A nanobody against an acyl carrier protein from Roseateles

The surface this nanobody covers is a largely hydrophobic helix face, rich in methionine and bordered by acidic residues and loops. It belongs to an acyl carrier protein from an unclassified Roseateles. Every structure and binding effect described here is predicted by computation, and none has been measured.

Target sequence: MTETSSTLREILAEAMGINTSGFGAHTLLLGVVPELDSMSVMEVVMALEQRFEIDLADDELDASVFVSFGSLERYLLRRLQMGNKAALA

Starting nanobody: QVQLVETGGGLVQAGGSLRLSCAASGNTISNYTIGWYRQAPGKQRELVAAIDSDSNTRYADSVQGRFTISRDNAKNAVYLQMNSLTPEDTAVYFCNAFYISLGGDPKFLNYWGQGTQVTVSS

The predicted pose of the binder on its target:
């Protein structure tokens, strides 16, 4: 279990008020987990920015990112890699 | 497209009150979750208060009991009543309108205002 995955589960648990320890790549989220709504997505985005020190305000974030834990995790990992590339440029 | 304009900021003494207004135009915001955020110099932006389309509210621990968010859908506006202000509340305050769904036409809508300065002197 990666540090990124563990941090993401914590962020989701706090935003939604539920237990996320069993969340994996295929766990469906938006439209399936009722606790994931506009309010909790707003909290997730803010927590991602704070915990990973990234700015998502101008990013190409869309609803498909929140379809599953896997899609959200891949988005986060890609965004973190982009941060490394921006620092090298 | 939604345009948000914050008003009501200014300079106030510690212990004082301010009322911030967020007026929306271009479309109605009744279905949006509205948040007030703040950013102090050198710090990351933080959520202060939010209100969803059903009028459920949420507050940061640091403002709980002192700030009240409310919405008036008839006026297409949202308000933040800020009481018992301290110098730690000094920041630029931003209004945000947010909507996400996967319905038949997936949507992710996220609009920000320009911000209004709140300065609390000791």
């Amino acid at each position: 279990m990666t540090e990124t995955s563990s941090t993401l589960r914590e962020i989701l648990a706090e935003a939604m008020g539920i237990n996320t320890s069993g969340f994996g790549a295929h766990t469906l989220l938006l439209g399936v987990v009722p606790e994931l709504d506009s309010m909790s997505v707003m909290e997730v985005v803010m927590a991602l920015e704070q915990r990973f020190e990234i700015d998502l305000a101008d990013d190409e974030l869309d609803a498909s990112v929140f379809v599953s834990f896997g899609s959200l995790e891949r988005y986060l990992l890609r965004r973190l890699q982009m941060g490394n590339k921006a620092a090298l440029a | 497209q939604v345009q948000l304009v914050e008003t009501g900021g200014g300079l106030v003494q510690a212990g004082g009150s301010l009322r911030l207004s967020c007026a929306a135009s271009g479309n109605t915001i009744s279905n949006y979750t509205i948040g007030w955020y703040r950013q102090a110099p050198g710090k990351q932006r933080e959520l202060v208060a939010a209100i969803d389309s059903d009028s459920n509210t949420r507050y940061a621990d640091s403002v709980q009991g002192r700030f009240t968010i409310s919405r008036d859908n008839a006026k297409n506006a949202v308000y933040l009543q800020m009481n018992s202000l301290t110098p730690e509340d000094t920041a630029v305050y931003f209004c945000n309108a947010f909507y996400i769904s996967l319905g038949g036409d997936p949507k992710f809508l996220n609009y920000w205002g320009q911000g209004t300065q709140v300065t609390v002197s000791s």

Numbering runs sequentially along each chain, without an antibody scheme. At the start, the nanobody's CDR1 and CDR2 loops cover target M39, while CDR3 reaches across target S38, V41 and M42 toward L30 and F66. Substitutions are always in the nanobody, and each variant is built on and compared with the running best, initially the starting design.

The first variant combines F98→Y, Y99→K and I100→V in CDR3, for a large predicted loss. F98 and I100 originally cover target S38 and V41, which Y99 hardly reaches. A new hydroxyl or a shorter side chain could disturb this greasy patch, but the variant cannot be placed reliably, so the cause is uncertain.

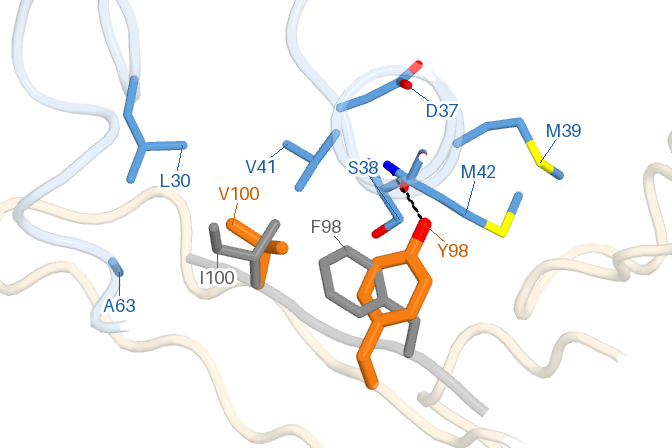
I100→V and F98→Y near target S38, V41 and M42, with old side chains gray, new ones orange and target residues blue. These views use one predicted model apiece and draw its polar contacts as dashes; the text follows the consensus of the predictions, so the two can differ.

A50→Y in CDR2, with N96→D and L102→I in CDR3, is expected to reduce affinity sharply. Beforehand, A50 rests on target M39, N96 grazes M42, and L102 lies against L30, A63 and V67. Tyrosine may be too large for the alanine's space, though no dependable structure emerges to show it.

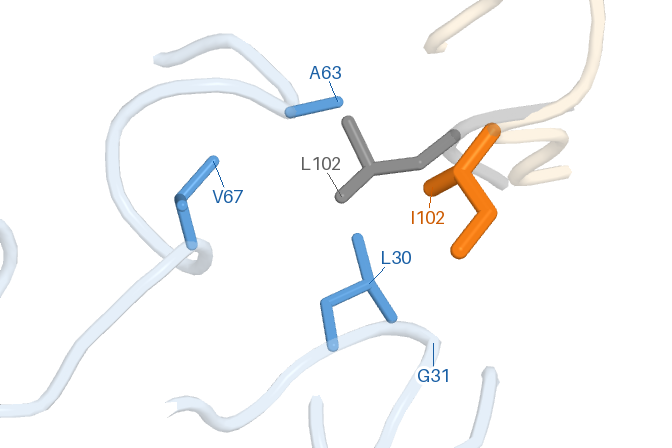
L102→I near target L30, A63 and V67, with the variant laid onto the earlier design's pose.

With N96→S alone, the modelled interaction gets weaker. The shorter serine gives up a faint touch on target M42, and nanobody I100 loses its backbone hydrogen bond to target S38. Asparagine may therefore help hold CDR3 in position.

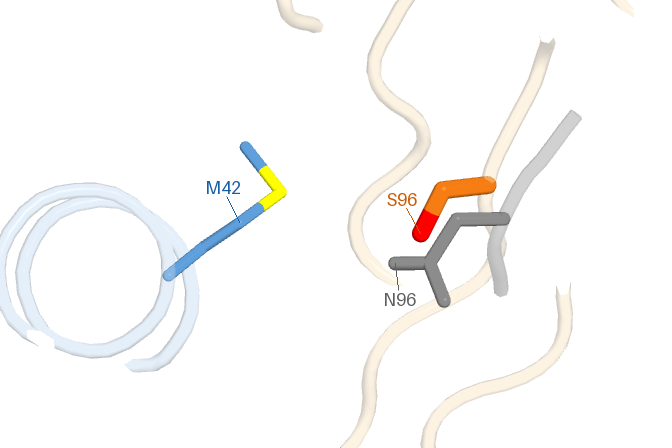
N96→S beside target M42.

T33→M in CDR1, together with Y99→W and I100→L, gives a poorer predicted binder. T33 normally sits against target M39 and M42. Methionine and tryptophan add bulk, and leucine moves the branch of the side chain that meets target V41. Any of these might spoil the fit, and the variant's placement is too uncertain to choose among them.

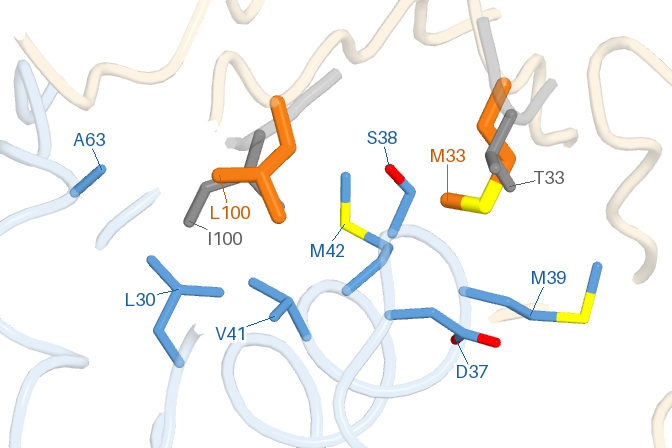
I100→L and T33→M near target M39, V41 and M42.

For G35→L in CDR1, D52→L and N56→H in CDR2, and L102→M, the predicted effect is strongly negative. The original G35 lies near target M42, D52 and N56 near M39, and L102 on L30. Extra hydrophobic bulk might seem suited to methionines, yet no trustworthy complex results, leaving the loss unexplained.

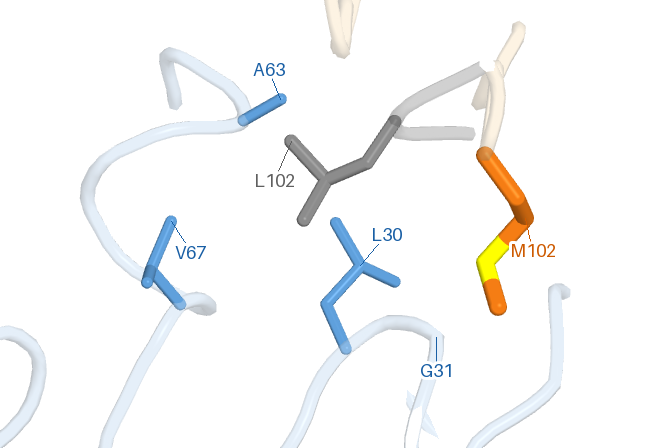
L102→M near target L30, A63 and V67.

F98→M leaves predicted affinity about the same. Methionine keeps the ring's contacts with target V41 and M42 but lets go of S38, while framework Q44 and R45 pick up target Q50. An aromatic ring appears dispensable here, and the starting design remains the running best.

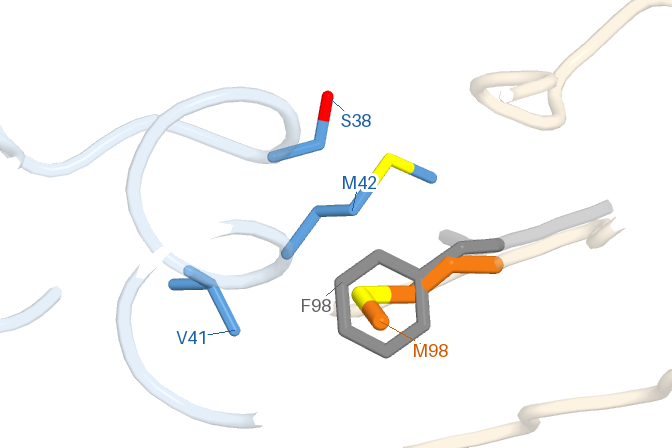
F98→M against target S38, V41 and M42.

P106→Y in CDR3 brings no clear predicted gain or loss. Proline only brushes target A63, whereas tyrosine lies along D62, A63 and S64, with a hydrogen bond between its backbone and that of A63. Losses elsewhere, including nanobody I100's bond to target S38, may offset this, and the substitution is not kept.

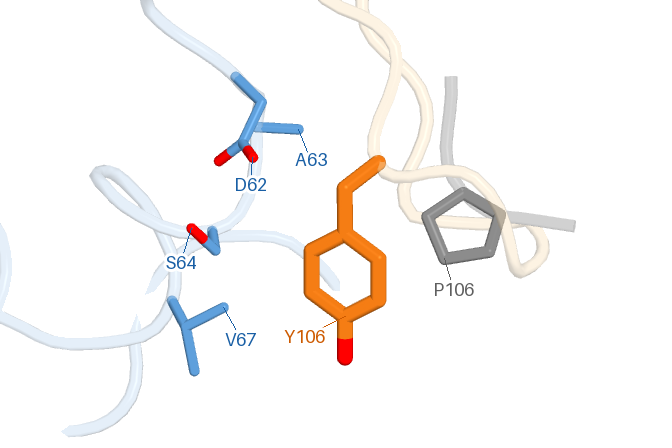
P106→Y beside target D62, A63 and S64.

The predicted effect of T33→S, G35→I, F98→V and P106→Q together is roughly neutral. Serine and valine shrink side chains over the target helix, while isoleucine adds packing on target M39 and M42, perhaps in compensation. Glutamine's backbone bonds to target A63, but nanobody R58 loses its salt bridge to target E43. The running best stands.

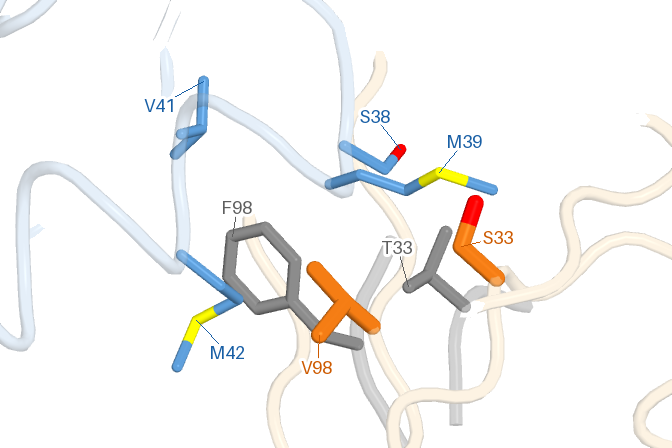
F98→V and T33→S near target S38, M39 and M42.

R58→L in CDR2 is expected to enhance affinity greatly. Leucine surrenders the salt bridge with target E43, still packs against M39 and E43, and now reaches M46. Nanobody I100 and L102 also gain contact with target D37 and G31. In this pose, covering the methionines seems worth more than the charge pair. This variant becomes the running best.

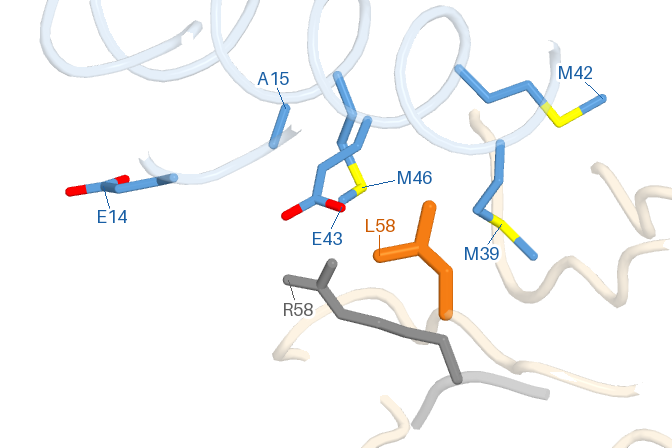
R58→L among target M39, E43 and M46.

N110→R in CDR3 produces a large predicted loss. Asparagine has no lasting contact with the target, and arginine merely skims the loop at target L56, A57, D59 and L61, forming no salt bridge despite the nearby acids. Nanobody F108 also comes off target F66, suggesting that the long side chain unsettles this pose.

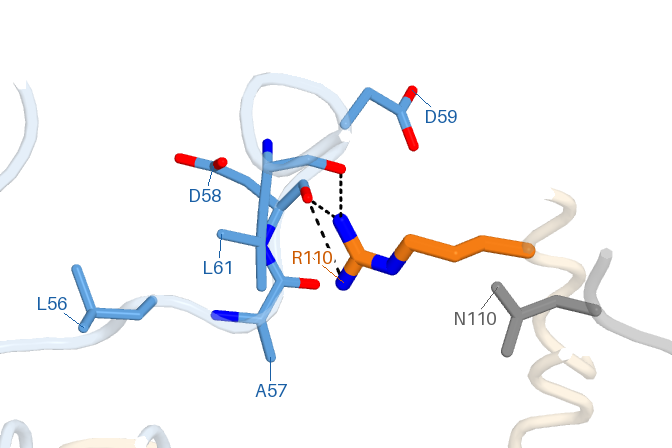
N110→R near target L56, A57, D59 and L61.

Combining I51→V and L58→R in CDR2 with F98→L and N110→R makes the modelled interaction stronger. The pose shifts, and R110 now packs on target V45 and forms a salt bridge with E49. The restored R58 pairs with target D37 and hydrogen-bonds to S40. L98 keeps target V41 and M42 covered, and V51, like the isoleucine, scarcely meets M39. The arginines plausibly benefit from the new geometry, though no substitution can be credited alone. All four enter the running best.

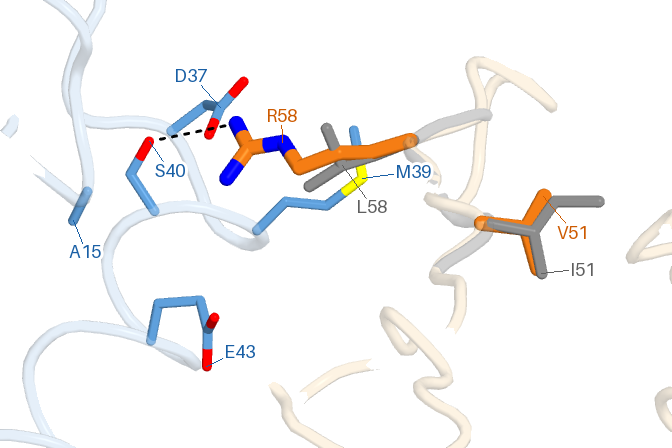
L58→R and I51→V near target D37, M39 and S40, with the old binder laid onto the new pose.

The variant carrying G35→H, T57→A in CDR2 and F108→N in CDR3 is a much poorer predicted binder. G35 and T57 have only marginal contacts, but F108 covers target V45, L61, D62 and F66. A small polar amide is probably a poor replacement on that mostly hydrophobic patch, although the variant has no reliable pose to confirm it.

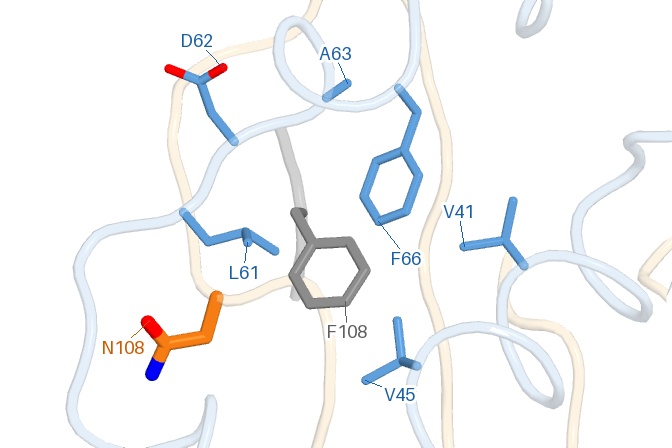
F108→N near target V45, L61 and F66, with the variant laid onto the earlier design's pose.

S55→G in CDR2, with L102→A and D105→N in CDR3, yields a predicted gain. Positions 55 and 105 make no steady contact before or after, and alanine retains target L30 while releasing A63. Nanobody T33 gains a hydrogen bond to the backbone of target M39, and framework L47 settles on M42. Removing a negative charge near an acidic target may help, as may altered loop flexibility, but the contacts do not single out a cause. All three are carried forward.

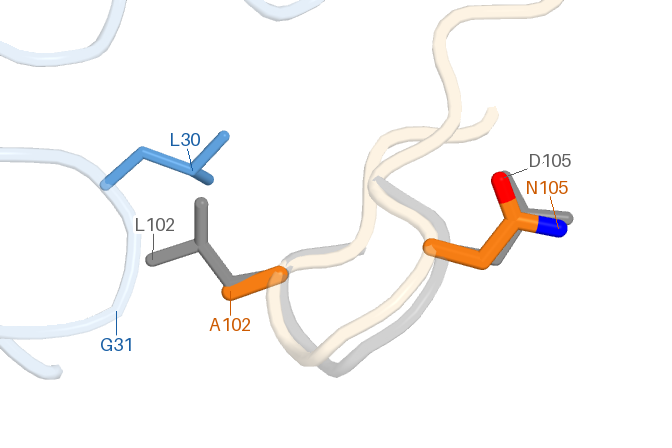
L102→A and D105→N with target L30 and G31, the old binder laid onto the new pose.

Together, N56→L, Y99→N, I100→T and R110→I are expected to reduce affinity severely. N56 and Y99 are peripheral, but I100 fits against target L30, V41 and F66, and R110 by now hydrogen-bonds to the backbone of target L56, A57 and D59. Threonine brings polarity to the hydrophobic site, and isoleucine cannot replace arginine's bonds. Both are plausible causes, though the variant's binding mode is unresolved.

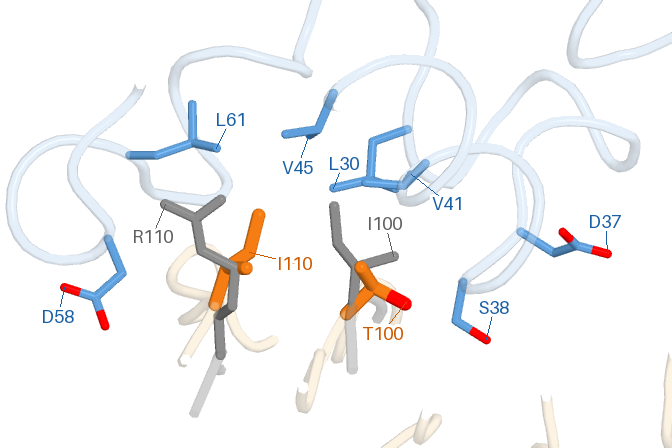
I100→T and R110→I near target L30, V41 and L61.

With P106→V, the modelled interaction becomes much weaker. Valine trades proline's light touch on target A63 for packing on L30, while nanobody T33 and R45 lose hydrogen bonds to target M39 and Q50. Since tyrosine was tolerated here in the starting design, the loss may reflect valine's shape or the changed background.

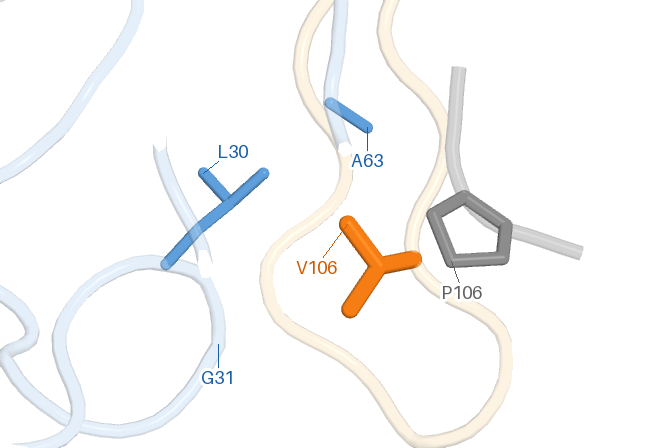
P106→V near target L30, G31 and A63.

The predicted effect of T33→M, P106→G and F108→A is heavily negative. The variant removes the ring from target L61 and F66, loosens CDR3, and enlarges a residue already close against target M39. Each could matter, but without a credible model of the complex their shares are unknown.

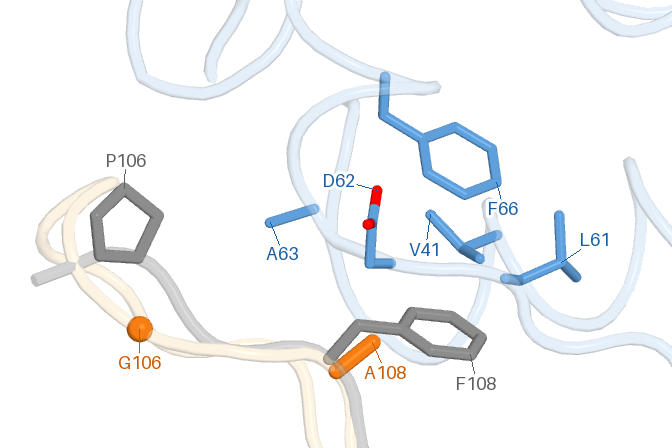
F108→A and P106→G near target L61, A63 and F66, with the variant laid onto the earlier design's pose.

T33→S, V51→T and P106→D bring a large predicted loss. Serine hydrogen-bonds to target S38 but loses threonine's hold on M39. T51 and D106 remain marginal, near target M39 and A63 respectively. The aspartate may be unwelcome near target D62, and the lost M39 contact may count, but neither is tested separately.

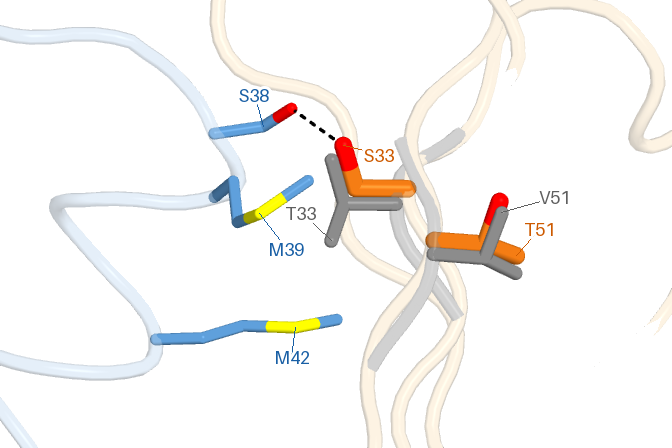
T33→S and V51→T near target S38, M39 and M42.

The best design overall carries I51→V, S55→G, F98→L, L102→A, D105→N and N110→R, with position 58 back to arginine. It is a far better predicted binder than the start, and its interface is modelled with confidence.

Final nanobody: QVQLVETGGGLVQAGGSLRLSCAASGNTISNYTIGWYRQAPGKQRELVAAVDSDGNTRYADSVQGRFTISRDNAKNAVYLQMNSLTPEDTAVYFCNALYISAGGNPKFLRYWGQGTQVTVSS

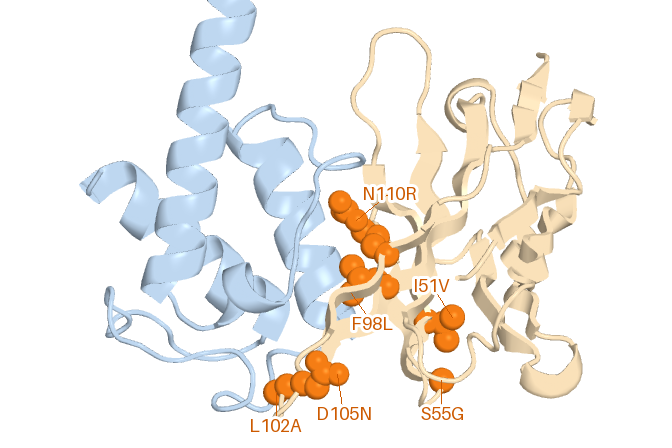
The whole final complex, with the target pale blue, the nanobody pale orange and side chains that differ from the start as orange spheres.

The predictions favor a binder that covers this target's hydrophobic center with closely fitted side chains. Nanobody T33, L47 and A50 sit over the target's methionines, position 98 accepts phenylalanine, methionine or leucine against target V41 and M42, and I100 and F108 cover the patch around target L30, L61 and F66. Every variant replacing I100 or F108 is a poorer predicted binder, though always with other substitutions present. Alanine suffices at 102.

At the rim, the predictions favor arginines that can reach a partner. In the final model, nanobody R45 pairs with target E49 and D55, R58 pairs with E43, and R110 bonds to the loop backbone around target A57. The choices at 58 and 110 depend on context, since leucine at 58 is strongly favored in the starting design and R110 is disfavored when added to that variant alone. The predictions argue against serine at 96 and valine at 106 and, less directly, against extra bulk at 33 or 50 and polar side chains at 100 or 108.